# Tuning a nanobody against an arginyl-tRNA synthetase N-terminal domain

A phenylalanine on a short helix is the landmark of this site, with a loop on one side and strands on the other. The target is an arginyl-tRNA synthetase N-terminal domain-containing protein from Flavobacteriaceae, and the binder is a nanobody. All structures and effects here are unverified predictions from a model, not measurements.

Target sequence: MRNLQEILKQHTQKAVEQLFSVQLENIELQQTKKEFEGDITIVIFPMLRQIKGNPEQIGQQIGTFLQENVKEVESFNVIKGFLNFSNFGFLLH

Starting nanobody: QVQLVETGGGLVQPGGSLRLSCAASGFTINPFLRGWARQVPGKGLEWVSYIVDDGSTWYQDSVKGRFTISRDNAKSTVYLQMNSLKPEDTAVYYCATVSEEYDYGPTGLSWGQGTQVTVSS

Predicted starting complex, target first:
């Protein structure tokens, strides 16, 4: 599973460009917090300078796009502005 | 570490008004985003409104035109003016801040203790 974080970043930029007509400058990925389900988290808040809207709905739209277009994404959830992905074969260290 | 204290909740009749305040302490750099979320009884947490460091704002559709978010950066305080209150606005209201002191991750998200707003005849 090489470059999963880069794959997610690239597809997130594509998603935002197609969904919101915005070219994102900042995409933050991090290890999903223990209280949430998932392996990798995309944080929605930095996008709010460029995309005004409900953080949950923005996360839901991006998550749906990635699940449909990125084979490594098994499932996703959106909690409090955090978009969490469960990914096939992903190992967090 | 930021501590957030909400005030201004209470019991009010439909059509009434309340002004919520959220003061931040233990933090000196203006946060990237200040906002309000609410926990409606029997439902999940939902975002109500936020104000970004550039002064731009957002409101969820159900409160648009009735609620106004504002801030006083010198006092590290964000406000939510709530007019024309409806029973469906009954919730615990939580203040939130997002800091970008070093990155946007979960370590930069802080919540207050919540303040109860009850709209009932």
């Amino acid at each position: 599973m090489r470059n999963l974080q880069e794959i997610l970043k690239q597809h997130t930029q594509k998603a935002v460009e197609q969904l919101f007509s915005v070219q994102l400058e900042n995409i933050e990925l991090q290890q999903t917090k223990k209280e949430f389900e998932g392996d990798i988290t995309i944080v929605i808040f930095p996008m709010l300078r460029q995309i005004k809207g409900n953080p949950e709905q923005i996360g839901q739209q991006i998550g749906t796009f990635l699940q449909e277009n990125v084979k490594e994404v098994e499932s996703f959830n959106v909690i409090k502005g955090f978009l969490n992905f469960s990914n096939f074969g992903f190992l967090l260290h | 570490q930021v501590q957030l204290v909400e005030t201004g909740g209470g019991l009010v009749q439909p059509g009434g008004s309340l002004r919520l305040s959220c003061a931040a302490s233990g933090f000196t750099i203006n946060p990237f985003l200040r906002g309000w979320a609410r926990q409606v009884p029997g439902k999940g947490l939902e975002w109500v409104s936020y104000i970004v460091d550039d002064g731009s704002t957002w409101y969820q559709d159900s409160v648009k035109g009735r609620f106004t978010i504002s801030r006083d950066n010198a006092k590290s305080t964000v406000y939510l003016q709530m007019n024309s209150l409806k029973p469906e606005d009954t919730a615990v209201y939580y203040c939130a801040t997002v800091s970008e002191e070093y990155d946007y991750g979960p370590t930069g998200l802080s919540w207050g203790q919540g303040t109860q707003v009850t709209v009932s005849s």

Numbering runs sequentially along each chain, without an antibody scheme. Each variant changes the template, meaning the best design so far, and is compared with it.

## Gly105→Pro/Thr107→Val

After Gly105→Pro/Thr107→Val, the binder is predicted to bind tighter. In CDR3, Gly105 only grazes the target, while Pro105 rests against target Gln30 and Lys33. Thr107 has no stable contact, but Val107 packs against target Glu28 and Val43, and its backbone hydrogen-bonds to Gln30.

Proline may stiffen the loop and help it settle against the strands, though either change could drive the gain. The salt bridge from binder Glu100 to target Arg49 disappears, yet this variant becomes the template.

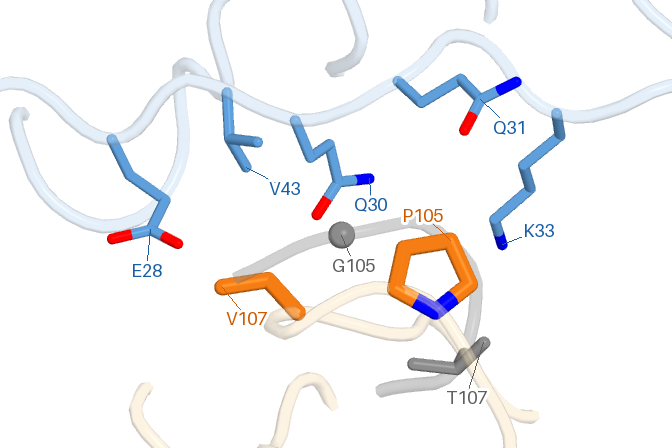
Gly105→Pro/Thr107→Val near target Glu28, Gln30, Lys33 and Val43, with old side chains gray, new ones orange and target residues blue. Here and below, any dashes link polar atoms that lie close in one sampled model; the description keeps to bonds found in a majority of the models.

## Tyr50→Ser/Val98→Asn/Leu109→Gln

The predicted verdict on Tyr50→Ser/Val98→Asn/Leu109→Gln is sharply reduced binding. In CDR2, Tyr50 covers target Leu48 and Pro55 and hydrogen-bonds to the Gly53 backbone, all of which serine loses. In CDR3, position 98 moves from target Phe45 to Pro55, and 109 from Lys80 and Phe82 to Leu48 and Ile51. The binder docks differently, probably because small or polar side chains suit the original greasy patch poorly.

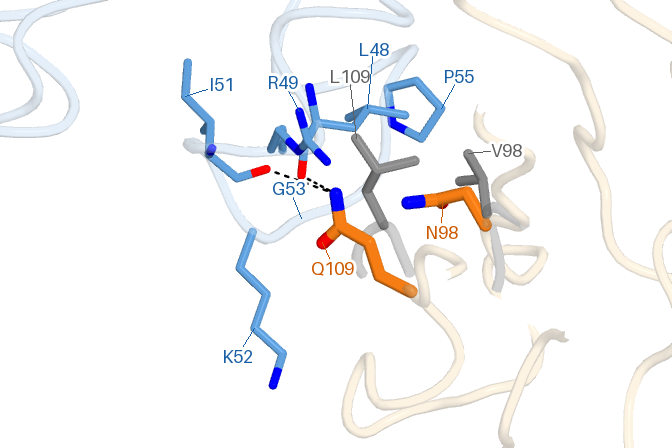
Val98→Asn and Leu109→Gln with target Leu48, Ile51 and Pro55.

## Val52→Asp/Trp58→Tyr

If Val52→Asp/Trp58→Tyr is made, the binder is expected to bind much worse. In the template's CDR2, Val52 touches target Leu48 and Arg49, and Trp58 lies over the Lys52–Gly53–Asn54 loop. The variant has no reliable placement, so its contacts are unknown. A charge beside leucine and a smaller ring over the loop are both suspects.

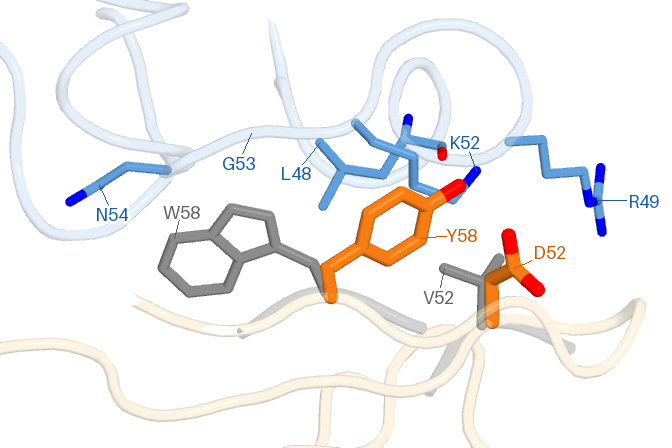
Val52→Asp/Trp58→Tyr laid onto the template's pose, near target Leu48, Arg49 and Lys52 to Asn54.

## Phe32→Trp/Val107→Ser

Basically, Phe32→Trp/Val107→Ser pushes predicted binding far downward. In CDR1, Phe32 touches target Pro46, and tryptophan extends that to Phe45, Leu48 and Arg49. Meanwhile, Ser107 gives up valine's hold on the target strands, and binder Val52 loses Leu48 and Arg49. Extra bulk at the helix apparently fails to make up for these losses, or helps cause them.

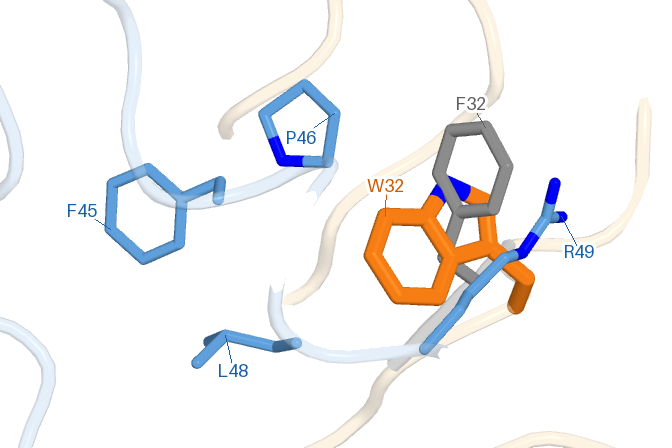
Phe32→Trp beside target Phe45, Pro46, Leu48 and Arg49.

## Phe32→Ala/Trp58→Tyr/Gly108→Glu

A note on Phe32→Ala/Trp58→Tyr/Gly108→Glu: the modelled binder plausibly binds far worse. No trustworthy pose emerges. The changes remove the ring on target Pro46, shrink the one on the Lys52 loop, and add a charge where Gly108 skims target Lys33. Lost aromatic surface is a reasonable guess at the cause.

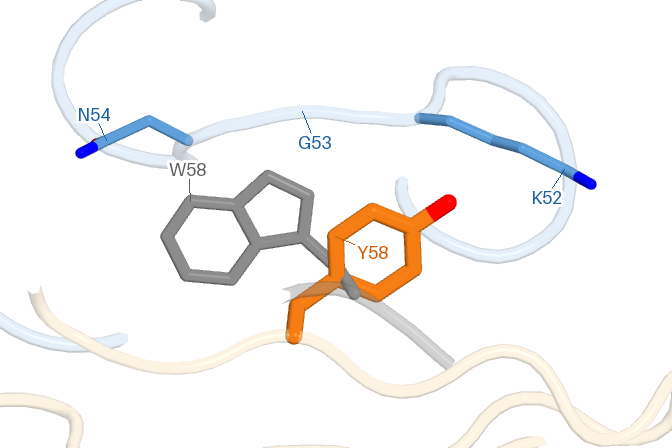
Trp58→Tyr with target Lys52, Gly53 and Asn54.

## Trp58→Ser/Val98→Phe

After Trp58→Ser/Val98→Phe, the binder is expected to bind much more loosely. Ser58 only brushes the target loop that tryptophan covers. Phe98 keeps valine's contact with target Phe45 and adds Val43 and Pro46, but binder Pro105 and Pro106 lose target Lys33 and Gln30, respectively. The larger ring may be nudging CDR3 away.

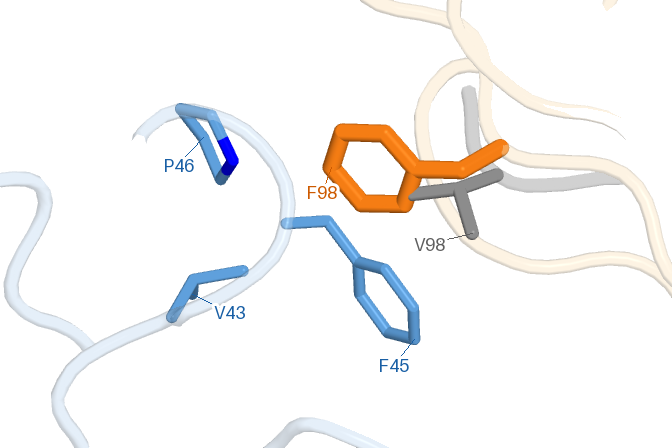
Val98→Phe against target Val43, Phe45 and Pro46.

## Asp54→Asn/Val107→Thr/Gly108→Glu

The computed verdict on Asp54→Asn/Val107→Thr/Gly108→Glu is improved binding. Thr107 keeps valine's packing on target Val43 and hydrogen-bonds to Gln30. Its methyl and hydroxyl seem suited to this mixed surface, although the starting design has threonine here without a stable contact, so context matters.

Asn54, like the aspartate, only grazes target Arg49, and Glu108 has no steady partner. Nearby, the backbone of binder Thr57 gains a hydrogen bond to target Lys52 as Ser56 loses one. No single change can take the credit, and all three enter the template.

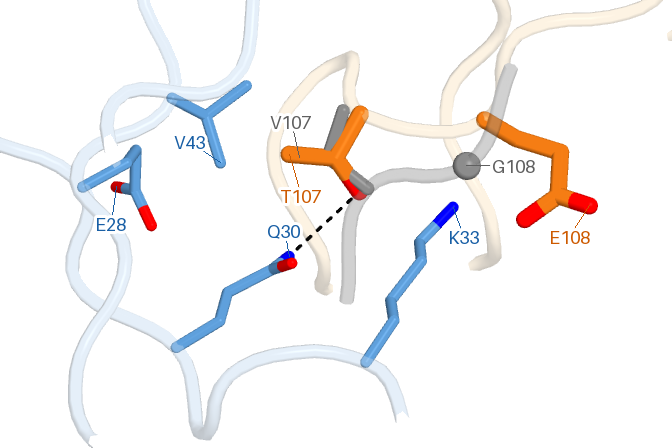
Val107→Thr and Gly108→Glu near target Glu28, Gln30, Lys33 and Val43.

## Asn30→Ser/Val52→Tyr/Asn54→Asp

If Asn30→Ser/Val52→Tyr/Asn54→Asp is made, the model expects far worse binding. Binder position 30 stays out of contact, and 54 loses its faint touch on target Arg49. Tyr52 keeps valine's partners, adds target Lys52 and hydrogen-bonds to the Leu48 backbone. However, binder Phe32, Tyr50 and Thr57 lose contacts, suggesting that the ring crowds its neighbors.

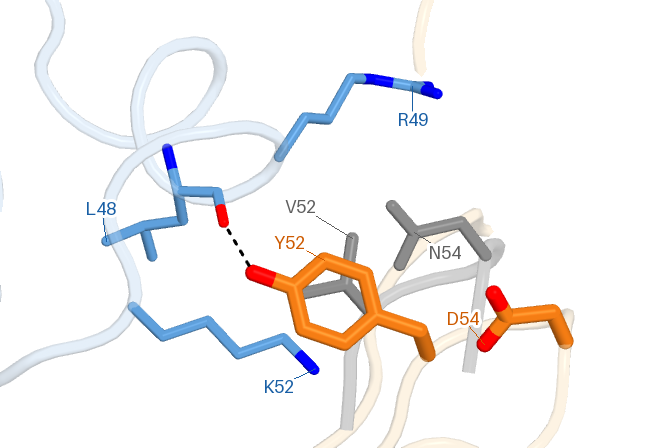
Val52→Tyr and Asn54→Asp near target Leu48, Arg49 and Lys52.

## Leu33→Val/Pro106→Tyr

Basically, Leu33→Val/Pro106→Tyr pushes modelled binding upward. In CDR1, Leu33 hardly reaches target Leu48, whereas the shorter Val33 packs against it. Position 106 trades proline's contact with target Pro46 for tyrosine's with Gln30, and binder Glu108 now forms a salt bridge with target Lys33. A snugger fit at the helix and a resettled CDR3 could both contribute. This becomes the template.

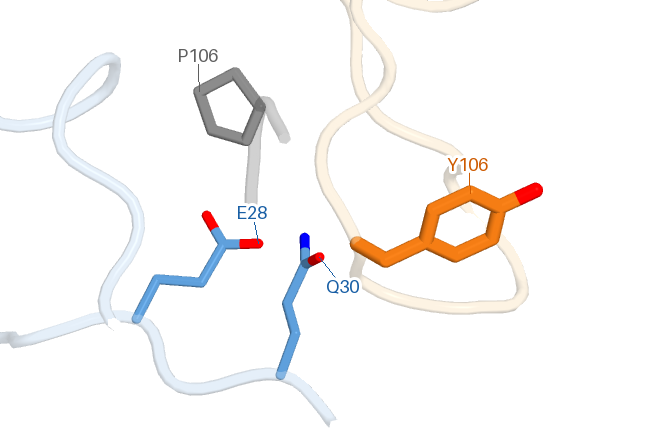
Pro106→Tyr beside target Glu28 and Gln30.

## Phe32→Tyr/Trp58→Tyr

With Phe32→Tyr/Trp58→Tyr in place, the modelled binder plausibly binds much worse. Tyr32 meets target Phe45, Pro46 and Arg49 just as phenylalanine does in this template, but Tyr58 drops target Lys52. In CDR3, Glu108 loses its salt bridge and Thr107 its backbone bond to target Glu28. Even conservative aromatic swaps appear able to shift distant contacts.

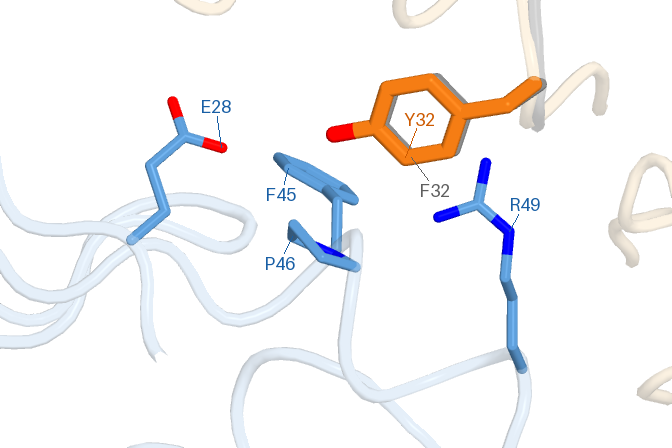
Phe32→Tyr with target Glu28, Phe45, Pro46 and Arg49.

## Phe32→Ile/Trp58→Leu/Pro105→Asn

After Phe32→Ile/Trp58→Leu/Pro105→Asn, the binder is predicted to bind far more loosely. Ile32 keeps phenylalanine's partners, and position 105 still only skims target Glu28. Leu58 no longer reaches target Asn54, and framework Trp47 loses its hydrogen bond to the target Lys80 backbone. Leucine may be a poor stand-in for a broad, flat ring, though these modest contact changes don't fully explain the drop.

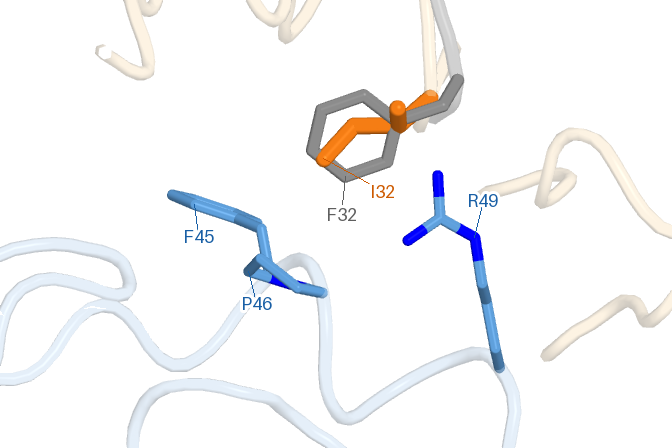
Phe32→Ile against target Phe45, Pro46 and Arg49.

## Tyr50→Lys/Asn54→Asp

The predicted verdict on Tyr50→Lys/Asn54→Asp is greatly reduced binding. The model finds no dependable pose. Lysine puts a flexible, charged chain where tyrosine covers target Leu48, Gly53 and Pro55. In this template Asn54 hydrogen-bonds to the target Arg49 backbone, and aspartate's side chain cannot donate such a bond.

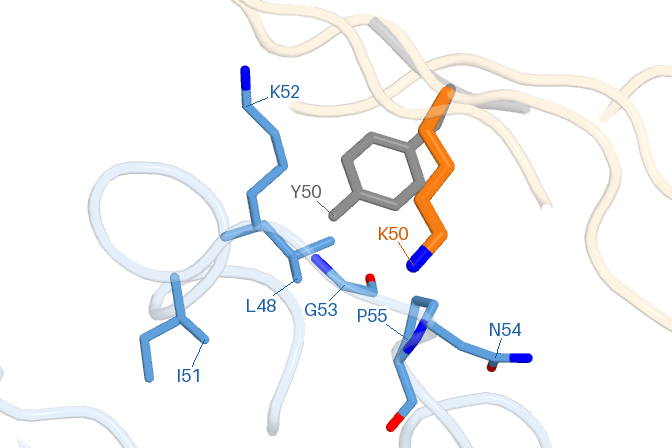
Tyr50→Lys laid onto the template's pose, near target Leu48, Gly53 and Pro55.

## Val33→Leu/Val52→Leu/Glu108→Leu

If Val33→Leu/Val52→Leu/Glu108→Leu is made, the binder is predicted to bind worse. Both valines pack on target Leu48, but the longer leucines only brush it, which suggests that shape counts for more than greasiness here. Leu108 also forfeits the salt bridge to target Lys33.

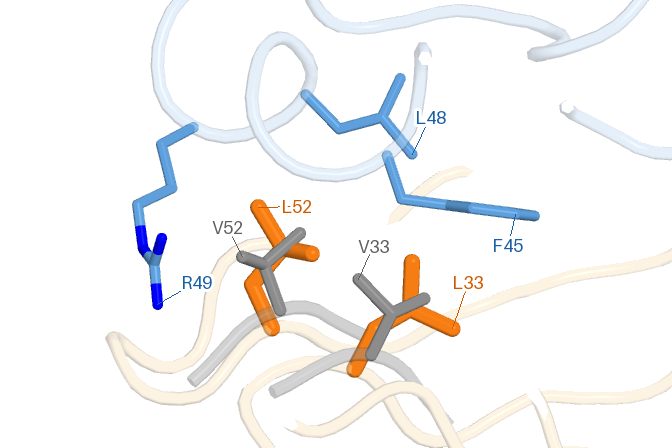
Val33→Leu and Val52→Leu around target Phe45, Leu48 and Arg49.

## Trp58→Ser/Thr107→Asn

Basically, Trp58→Ser/Thr107→Asn sends expected binding steeply downward. There is no credible pose to inspect. Tryptophan covers the target's Lys52 loop, while the template's Thr107 hydrogen-bonds to target Glu28 and Gln30 and packs on Val43. Changing both probably loosens opposite ends of the interface.

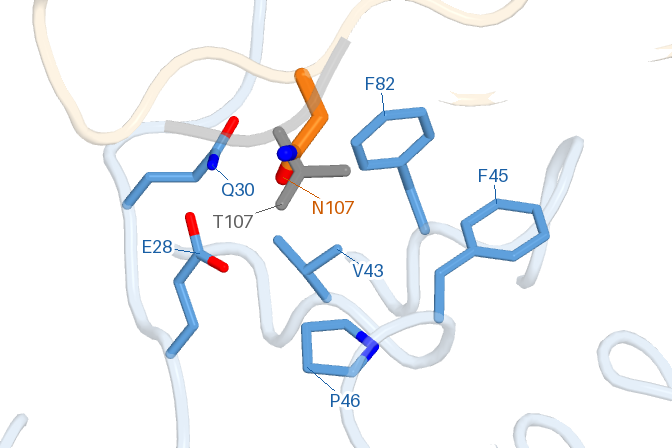
Thr107→Asn near target Glu28, Gln30 and Val43.

## Trp58→Ser/Val98→Thr

As for Trp58→Ser/Val98→Thr, the modelled binder plausibly binds far worse. Thr98 matches valine's shape and stays on target Phe45, while Ser58 makes only glancing contact with the target loop. Binder Trp47 and Asn54 also lose their hydrogen bonds to the target backbone. The missing tryptophan is the likelier cause, though it isn't isolated.

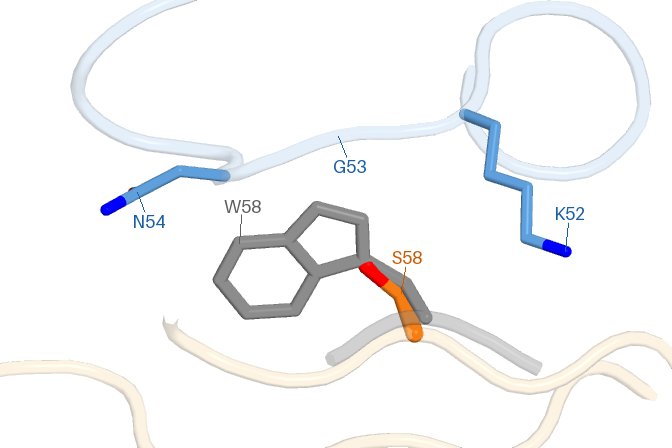
Trp58→Ser with target Lys52, Gly53 and Asn54.

## Asn54→Asp/Trp58→Tyr

After Asn54→Asp/Trp58→Tyr, the binder is expected to bind much more loosely. Asp54 loses the bond to the target Arg49 backbone and forms no salt bridge in its place. Tyr58 again misses target Lys52, and binder Thr57 loses its bond to that lysine, though Ser56 gains one. CDR2 seems to sit less snugly.

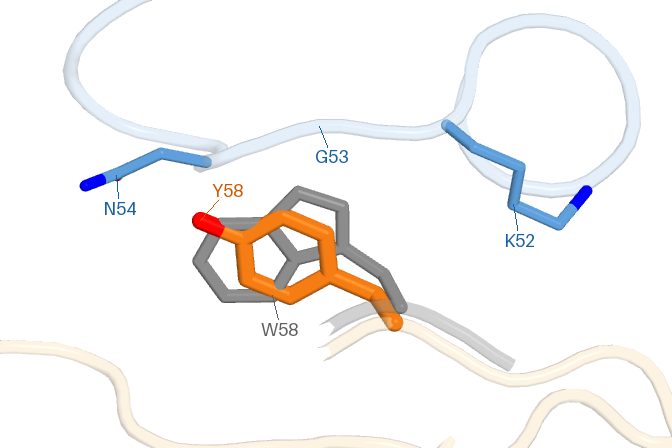
Trp58→Tyr beside target Lys52, Gly53 and Asn54.

## Tyr50→Ser/Thr57→Ser/Leu109→Pro

The modelled verdict on Tyr50→Ser/Thr57→Ser/Leu109→Pro is heavily reduced binding. Ser50 keeps none of tyrosine's contacts, and Ser57 loses the backbone bond to target Lys52. Pro109 holds target Phe45 but releases Lys80 and Phe82. Binder Thr107 also loses its backbone bonds to the target strand, perhaps because proline reshapes CDR3.

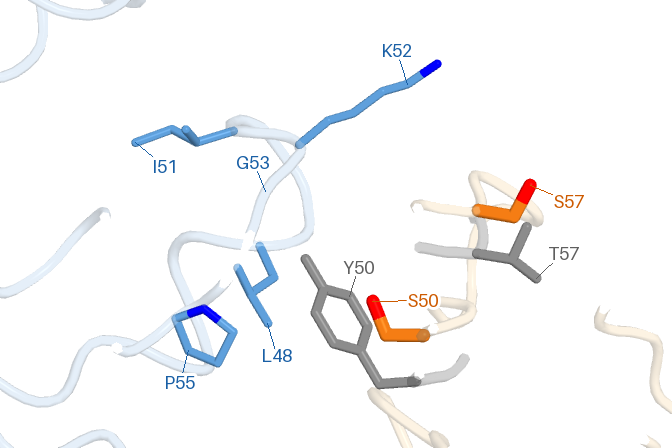
Tyr50→Ser and Thr57→Ser near target Leu48, Lys52, Gly53 and Pro55.

## The resulting design

The best design carries Leu33→Val/Asp54→Asn/Gly105→Pro/Pro106→Tyr/Gly108→Glu, with position 107 back at threonine. It is predicted to bind far better than the start, and its interface is modelled with confidence.

Final nanobody: QVQLVETGGGLVQPGGSLRLSCAASGFTINPFVRGWARQVPGKGLEWVSYIVDNGSTWYQDSVKGRFTISRDNAKSTVYLQMNSLKPEDTAVYYCATVSEEYDYPYTELSWGQGTQVTVSS

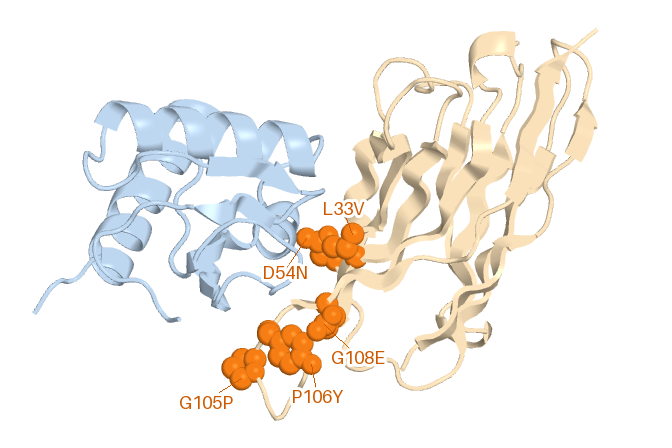
The final complex, with the target pale blue, the binder pale orange and side chains that differ from the start as orange spheres.

## What this target wants

Since changes always come in groups, these preferences are inferences. Around target Phe45, the predictions favor a nonpolar cover from binder Phe32, Trp47, Val98 and Leu109, the last also reaching target Phe82. Against target Leu48, they favor compact valines at binder positions 33 and 52.

Over target Lys52 to Pro55, they favor broad aromatics, namely binder Tyr50 and Trp58. Every variant replacing either is predicted to bind far worse.

At the polar rim, the favored design pairs binder Asp53 and Asn54 with target Arg49, Tyr106 and Thr107 with the Glu28–Gln30 strand, and Glu108 with Lys33. Binder Pro105 may help by shaping CDR3.

The predictions argue against shrinking the aromatics, adding bulk at binder positions 32, 52 or 98, and putting charges on the greasy patch. They also warn against chasing individual contacts: the salt bridge from binder Glu100 to target Arg49 returns in several poorer variants and is absent from the best.